# Mutating a minibinder against maleate isomerase

The target is maleate isomerase from Amycolatopsis, an enzyme that converts maleate to fumarate. The site is a short β-strand available for backbone pairing, flanked by loops and helices that mix charged side chains with hydrophobic ones.

Target sequence: MNMTYPLPDFAPEPKARIGFLLLDTDHGSDREILSLVPADVAASLVRVRNYEGRDLRACKDEIVDAARLVYPDARVDAVGYACTSGSFGELGRLLGGRGPVVTTRDAVVAALAELSVSRIALLTPYTEQLNSVIEADIGAQGIEVRSSCALAIDSNDLIARLSQRTILDIAGRMLAEDAVQAILIGCNALRVASSIRYLEETYGKPVITSNQALVWRLLQISGYSSGNRDGGALLGA

Starting binder sequence: MSLDERSREMFKAALGLSQEDFEEFVRKLLDAVEKGKKSFKFKDIEVELFPNADDRNIFLASAPRGGKTKFVLFRVKRKGD

This is the structural model for those sequences.
């Protein structure tokens, strides 16, 4: 008899194994993502170099290679690129569609379709120029951005430290507009996961965040069907 | 009192204000702040004091642009702060 483990005393196998590729410059996504992942799902976080100012084909190769670090000894159900700004540009086009990594952009587009919304507010910490790119991409999917706010925070540290109160007050003001059916709060580094349920309950409208959409999409691809009611309508039962 | 450099570029990018209109806007804003007003209008821009517990120098501007409402959050700083 050649048994080296106590049996049958193992914890149950996780319902899914998923991975997240985060920018090395990201100060907030790790805690946000893990707060949204169900307890019976295995999640791995891997860092990749920031794409800004670099050769994007090299960045794509690094991201694809980094996906191999997610549970390399097991079956992995899905891997996501947790970068909103990178995924709404040329790098996202290089990664997206039928590639091995789900981009935040593709997850957001899928989430908007799942919720059947057509008129949204857009709140990001980005420049107006980047917001306009996001608005145009979403508009090409038949979804109008009816209001937008670009906070133009140029520090990764400050983005992750933007107060929850500020986010709630801006998002609430935008959700109060009759023409707005839902809000997209973009950027994976914003601390917004704990605000989703409050905003939805207060304003009666769906809230989509970059990390929420990405977690939702990876779970959907994995065949995971348990709801997380604290993660809002998108993640709920 | 003054707007920070970032706020100036945000207004230009989001709301399309010319330099001359921006300078007039700043004068009206500083007057409103000195008088303790919670809101005012400048052309098609509505400005309101942003609710927060600690700071009465943060404002939210909004205006219709290209069939949507653009929001700009900005801070007014005192000289020597």
């Amino acid at each position: 008899m050649n048994m080296t483990y106590p049996l049958p005393d193992f914890a149950p196998e996780p319902k899914a194994r998923i991975g997240f590729l985060l920018l090395d410059t990201d100060h907030g996504s790790d805690r946000e993502i893990l707060s949204l992942v169900p307890a019976d799902v295995a999640a791995s976080l891997v860092r990749v170099r920031n794409y800004e100012g670099r050769d994007l084909r090299a960045c794509k190769d690094e991201i694809v290679d980094a996906a191999r670090l997610v549970y390399p000894d097991a079956r992995v159900d899905a891997v996501g690129y947790a970068c909103t700004s990178g995924s709404f540009g040329e790098l996202g086009r290089l990664l997206g569609g039928r590639g091995p990594v789900v981009t935040t952009r593709d997850a957001v587009v899928a989430a908007l379709a799942e919720l059947s919304v057509s008129r949204i507010a857009l709140l990001t910490p980005y420049t107006e120029q980047l917001n306009s790119v996001i608005e145009a991409d979403i508009g090409a999917q038949g979804i109008e951005v009816r209001s937008s706010c670009a906070l133009a925070i140029d520090s990764n540290d400050l983005i992750a430290r933007l107060s929850q109160r500020t986010i709630l007050d801006i998002a609430g003001r935008m959700l109060a507009e009759d023409a707005v059916q839902a809000i997209l709060i973009g950027c994976n580094a914003l601390r917004v996961a704990s605000s989703i349920r409050y905003l939805e309950e207060t304003y009666g409208k769906p809230v989509i965040t970059s990390n929420q959409a990405l977690v939702w999409r990876l779970l959907q691809i994995s065949g995971y069907s348990s709801g997380n009611r604290d993660g809002g309508a998108l993640l709920g039962a | 009192m003054s707007l920070d450099e970032r706020s100036r570029e945000m207004f230009k990018a989001a709301l399309g204000l010319s330099q001359e209109d921006f300078e007039e806007f700043v004068r009206k804003l500083l007057d409103a702040v000195e008088k303790g007003k919670k809101s005012f209008k400048f052309k098609d821009i509505e400005v309101e004091l942003f609710p927060n517990a600690d700071d009465r120098n943060i404002f939210l501007a909004s205006a219709p642009r290209g069939g949507k409402t653009k929001f700009v959050l900005f801070r007014v700083k005192r000289k020597g702060d």

Every structure and outcome here is a computed prediction, not a laboratory measurement.

The binder has 81 residues, so all higher numbers belong to the target. The binder's fourth strand pairs with the backbone of target Arg146 and Ser148 through Thr69 and Phe71, and the Phe71 ring rests among Cys149, Arg173 and Met174. Binder Lys68, Lys70 and Glu48 form salt bridges with Glu135, Glu128 and Arg173, respectively. Each candidate is built on the best design so far, the reference, which is initially this starting binder.

## Ser62→Gln + Lys68→Asp

With Ser62→Gln + Lys68→Asp in place, the binder is predicted to fall far short of the reference. No reliable binding geometry emerges. Aspartate on strand 4 would face Glu135 with a like charge, but glutamine on strand 3, near Arg173, may also contribute.

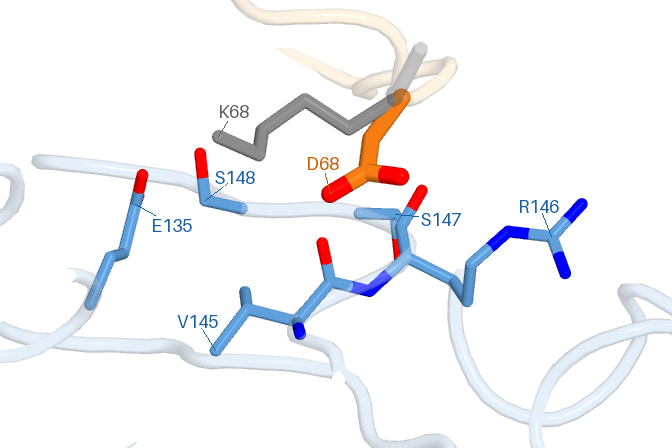
Lys68→Asp, laid onto the reference pose near target Glu135, Val145 and Arg146, with the old side chain gray, the new one orange and target residues blue. Here and below, any dashes link polar atoms that lie close in one sampled model; the description keeps to bonds found in a majority of the models.

## Ser62→Thr + Thr69→Ser

For Ser62→Thr + Thr69→Ser, predicted binding moves downward. Ser69 keeps the strand pairing and hydrogen-bonds to Glu177, but gives up threonine's packing against that residue. Position 62 loses its glancing contact with Arg173. The missing methyl at 69 may matter, though the pair leaves the cause open.

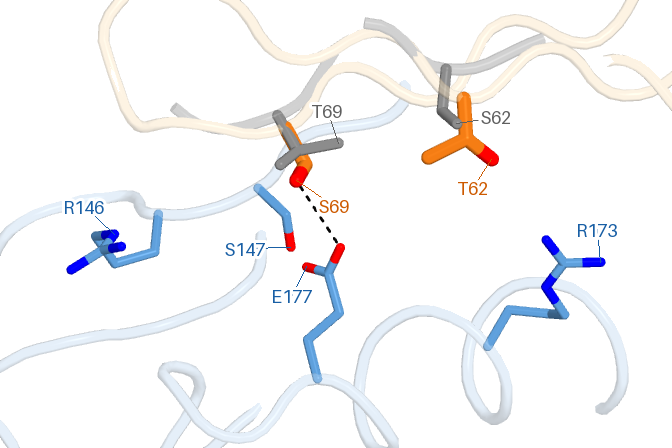
Thr69→Ser and Ser62→Thr with target Arg146, Ser147, Arg173 and Glu177.

## Leu60→Tyr + Lys68→Asp

The Leu60→Tyr + Lys68→Asp candidate is expected to bind more weakly than the reference. It cannot be placed with confidence, so we cannot see what replaces the contact between Leu60, on strand 3, and Arg173. Repulsion between Asp68 and Glu135 is again plausible.

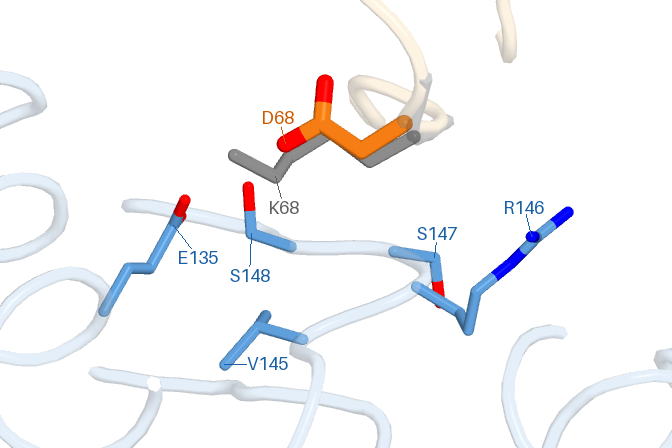
Lys68→Asp beside target Glu135, Val145 and Arg146.

## Arg6→His

Set against the reference, Arg6→His is indistinguishable in computed binding. Arginine on helix 1 only grazes Ala152 and Asp154, whereas histidine lies against Ala152 and hydrogen-bonds to its backbone. The closer contact brings no evident gain, and the reference stands.

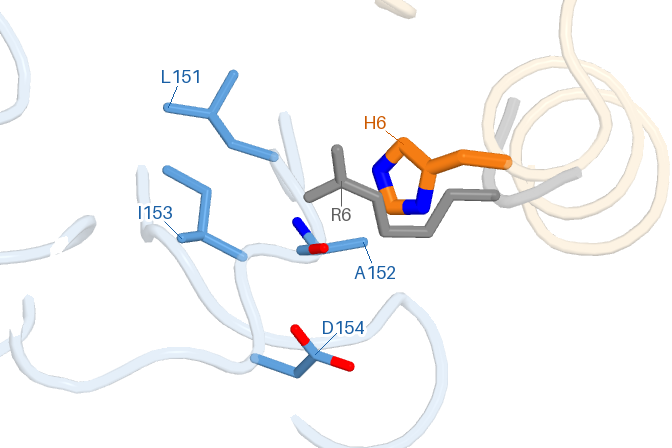
Arg6→His beside target Leu151, Ala152 and Asp154.

## Glu48→Leu + Leu73→Val

Glu48→Leu + Leu73→Val registers as sharply lowering predicted affinity, and no dependable complex forms. Leucine on strand 2 cannot keep the salt bridge to Arg173, while valine shortens the strand 4 side chain that reached Leu151. Either change could be responsible.

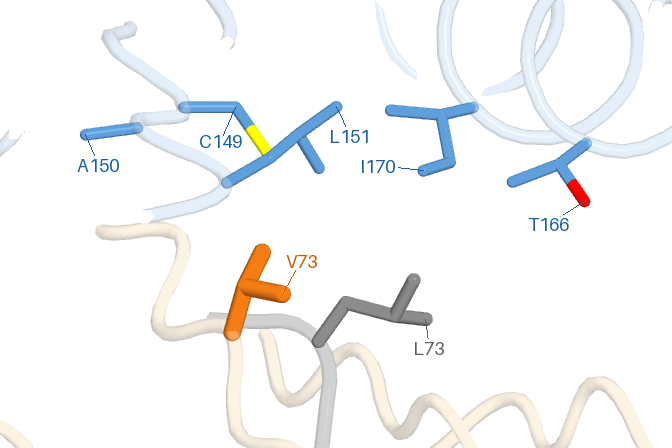
Leu73→Val with target Cys149, Leu151 and Ile170.

## Ser62→Glu

With Ser62→Glu, the modelled binder badly underperforms the reference. Serine only brushes Arg173, and the mutant has no settled position on the target. One might expect glutamate to pair with that arginine, but Glu177 is also close, so repulsion or crowding may dominate.

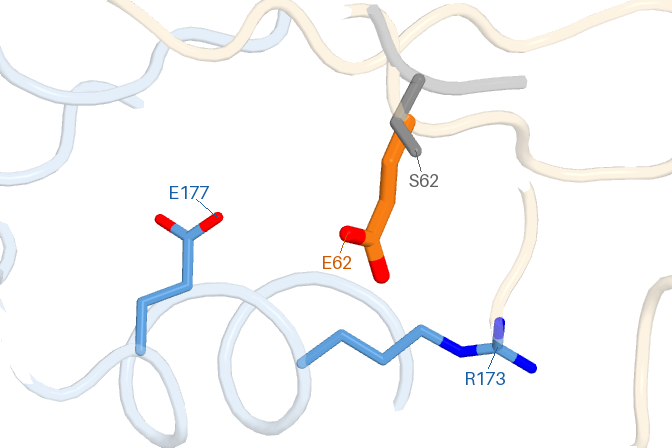
Ser62→Glu near target Arg173 and Glu177.

## Lys68→Leu

For Lys68→Leu, predicted binding shows no real shift, and the reference keeps lysine. Leucine loses the salt bridge but still lies against Glu135, Val145 and Arg146. This suggests that aliphatic packing suffices here, something a short, acidic aspartate would supply poorly.

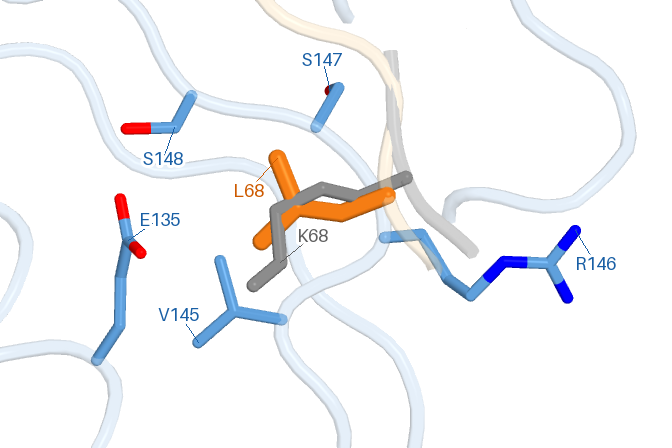
Lys68→Leu with target Glu135, Val145 and Arg146.

## Pro51→Thr + Lys70→Arg

Pro51→Thr + Lys70→Arg is expected to give weaker binding than the reference. Arg70 keeps the Glu128 salt bridge, adds one to Glu135 and hydrogen-bonds to Ser148, while position 51 on strand 2 loses a marginal contact with Asp169. These contacts do not explain the decline; losing proline's backbone constraint might.

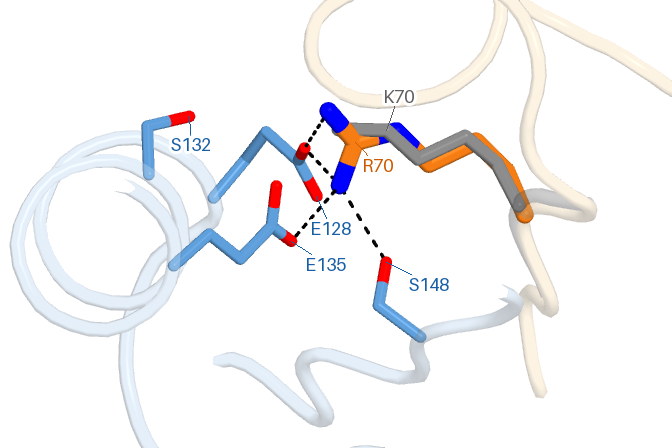
Lys70→Arg with target Glu128, Glu135 and Ser148.

## Leu60→Gln

Compared with the reference, Leu60→Gln is far inferior in computed binding. Leucine rests against Arg173, whereas the glutamine variant finds no convincing placement. Position 60 probably needs a substantial nonpolar surface, which a flexible amide side chain lacks.

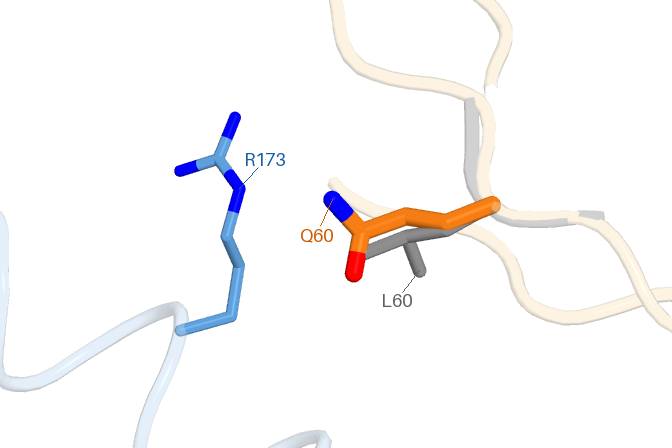
Leu60→Gln, laid onto the reference pose beside target Arg173.

## Arg6→His + Phe71→Trp

Arg6→His + Phe71→Trp registers as enhancing predicted affinity, and both mutations are carried forward. Tryptophan preserves the Ser148 backbone pairing and the packing against Cys149, Arg173 and Met174, and adds hydrogen bonds to Ser147 and Glu177. An indole suits such a hydrophobic patch with a polar rim. His6 engages Ala152 just as in the neutral single mutant, so Trp71 probably supplies the gain.

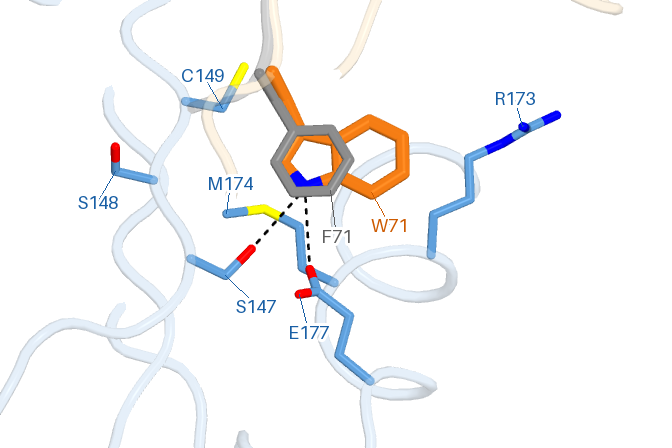
Phe71→Trp among target Ser147, Cys149, Arg173, Met174 and Glu177.

## Leu60→Tyr

With Leu60→Tyr in place, the binder is predicted to outbind the reference, and replaces it. Where leucine touches Arg173, tyrosine lies against Asp169 and Ile170 and hydrogen-bonds to Asp169. The ring plausibly keeps the nonpolar surface while its hydroxyl adds a polar anchor. Nearby, binder Phe50 shifts onto Arg173, Glu48 loses its salt bridge, and Asp54 gains one with Arg165. The earlier decline with tyrosine now points toward its partner Asp68, although the background differs too.

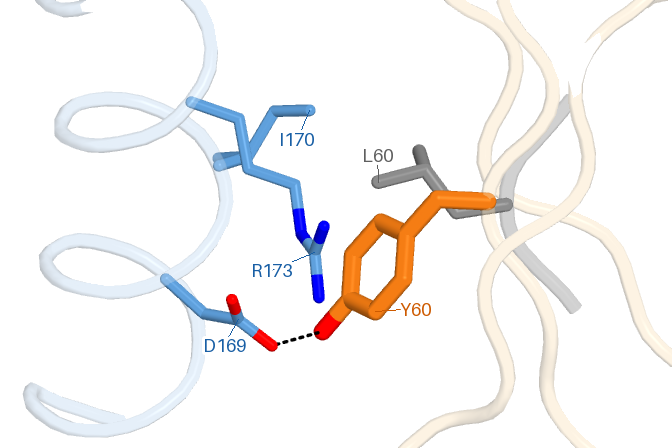
Leu60→Tyr with target Asp169, Ile170 and Arg173.

## Met10→Trp + Phe50→Asp

For Met10→Trp + Phe50→Asp, the direction of modelled binding is downward. On helix 1, tryptophan trades methionine's contact with Leu151 for Glu128 and Ala150, including a hydrogen bond to the Ala150 backbone. On strand 2, aspartate loses phenylalanine's packing against Arg173 and makes no lasting contact of its own. Removing that ring may be the larger cost, but neither mutation is tested alone.

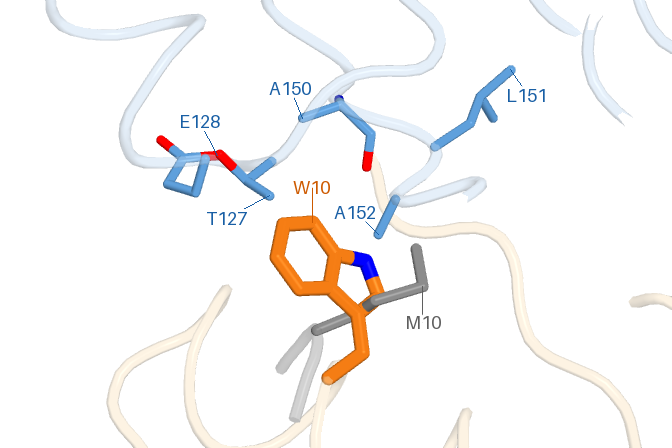
Met10→Trp with target Glu128, Ala150, Leu151 and Ala152.

## Met10→Leu + Leu73→Ile

The Met10→Leu + Leu73→Ile candidate is expected to bind more strongly than the reference, and both mutations are kept. Leu10 stays on Leu151 but leaves Ala152, while Ile73 keeps Leu151 and also reaches Ile170. Tyr60 exchanges its Ile170 contact for Arg173. The two aliphatic side chains may fit the hydrophobic surface around Leu151 more snugly, though their contributions cannot be separated.

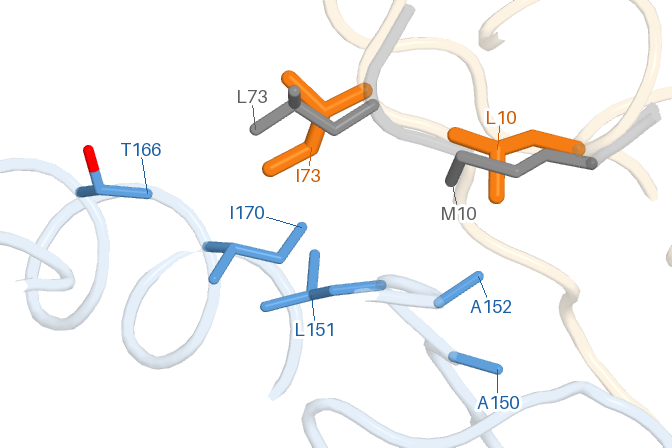
Met10→Leu and Leu73→Ile with target Leu151, Ala152 and Ile170.

## Ala53→Ser + Tyr60→Leu

Set beside the reference, Ala53→Ser + Tyr60→Leu has much poorer predicted binding. Loop position 53 makes no consistent target contact with either side chain. Leu60 still touches Arg173 but loses the hydrogen bond and packing with Asp169, and Asp54 no longer rests against Arg165. This agrees with the earlier gain from tyrosine, although serine could also affect the loop.

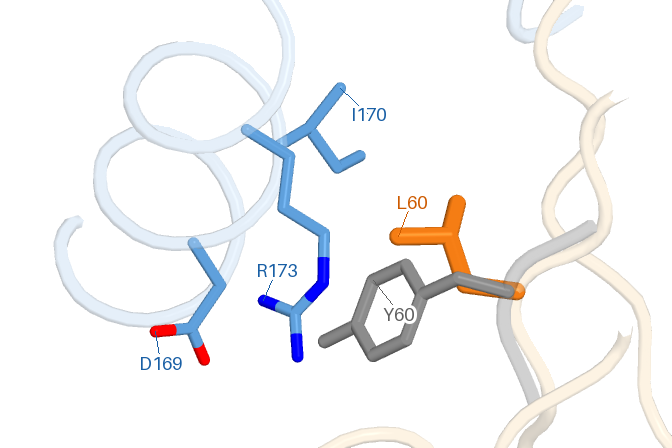
Tyr60→Leu with target Asp169, Ile170 and Arg173.

## Asp54→Pro + Lys70→Leu

Asp54→Pro + Lys70→Leu comes out as strongly reducing computed affinity. Proline in the loop only skims Arg165, and leucine on strand 4 lies against Ser148 instead of pairing with Glu128. Two salt bridges disappear together, which probably explains the drop, though proline may also distort the loop.

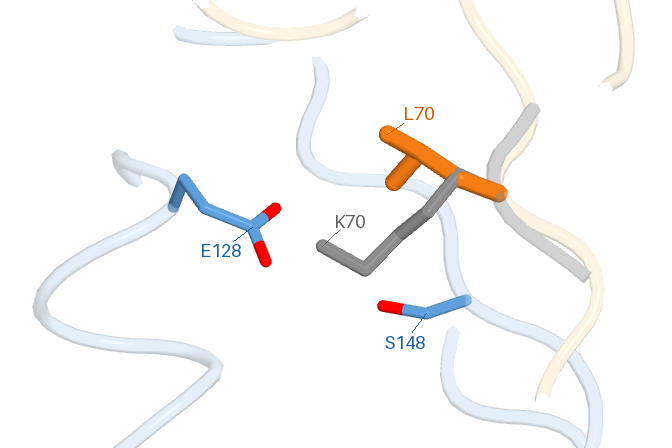
Lys70→Leu with target Glu128 and Ser148.

## Trp71→Asp

With Trp71→Asp, the binder is predicted to trail the reference by a wide margin, and no trustworthy bound arrangement remains. Aspartate is too small to cover Cys149, Ile170, Arg173 and Met174 as the indole does. It would also put a negative charge into a largely hydrophobic patch beside Glu177.

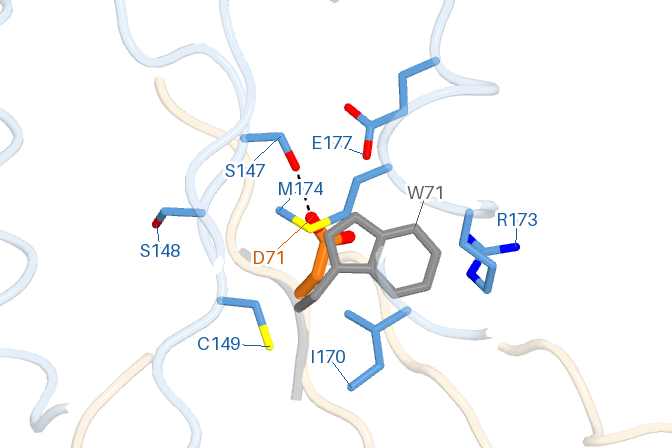
Trp71→Asp among target Cys149, Ile170, Arg173, Met174 and Glu177.

## The resulting design

The best design overall carries Arg6→His + Met10→Leu + Leu60→Tyr + Phe71→Trp + Leu73→Ile. Its predicted binding is far better than that of the starting binder, and its interface is modelled with confidence.

Final binder sequence: MSLDEHSRELFKAALGLSQEDFEEFVRKLLDAVEKGKKSFKFKDIEVELFPNADDRNIFYASAPRGGKTKWVIFRVKRKGD

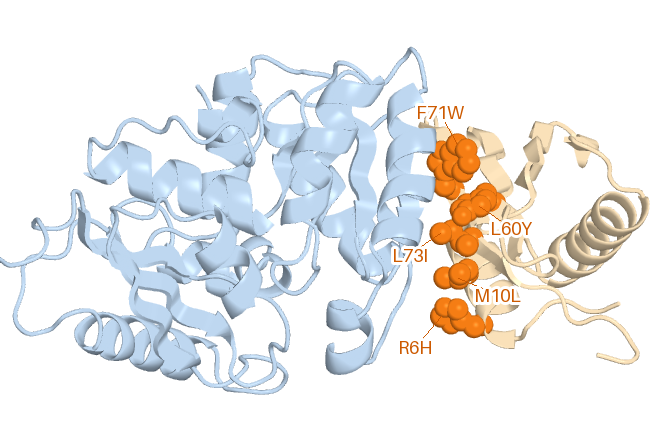
The whole final complex, with the target pale blue, the binder pale orange and the side chains that differ from the start as orange spheres.

## What this target wants from a binder

The predictions favor a binder strand paired with the backbone of target Arg146 and Ser148, carrying threonine at 69 and a large aromatic at 71. Tryptophan does best of those tried, covering the Cys149 and Met174 patch while hydrogen-bonding to its rim. Tyrosine at 60 likewise combines packing with a hydrogen bond, to Asp169. Around them, the favored design has Phe50 against Arg173, and leucine at 10 and isoleucine at 73 against Leu151.

At the edges, the predictions favor complementary charges, with binder Lys70 facing Glu128 and Asp54 facing Arg165. Position 68 accepts lysine or leucine, and position 6 arginine or histidine. The clearest things to avoid are aspartate at 71, glutamate at 62 and glutamine at 60, each very costly alone. Aspartate at 50 or 68 and valine at 73 also look unfavorable, though that evidence comes only from paired mutations.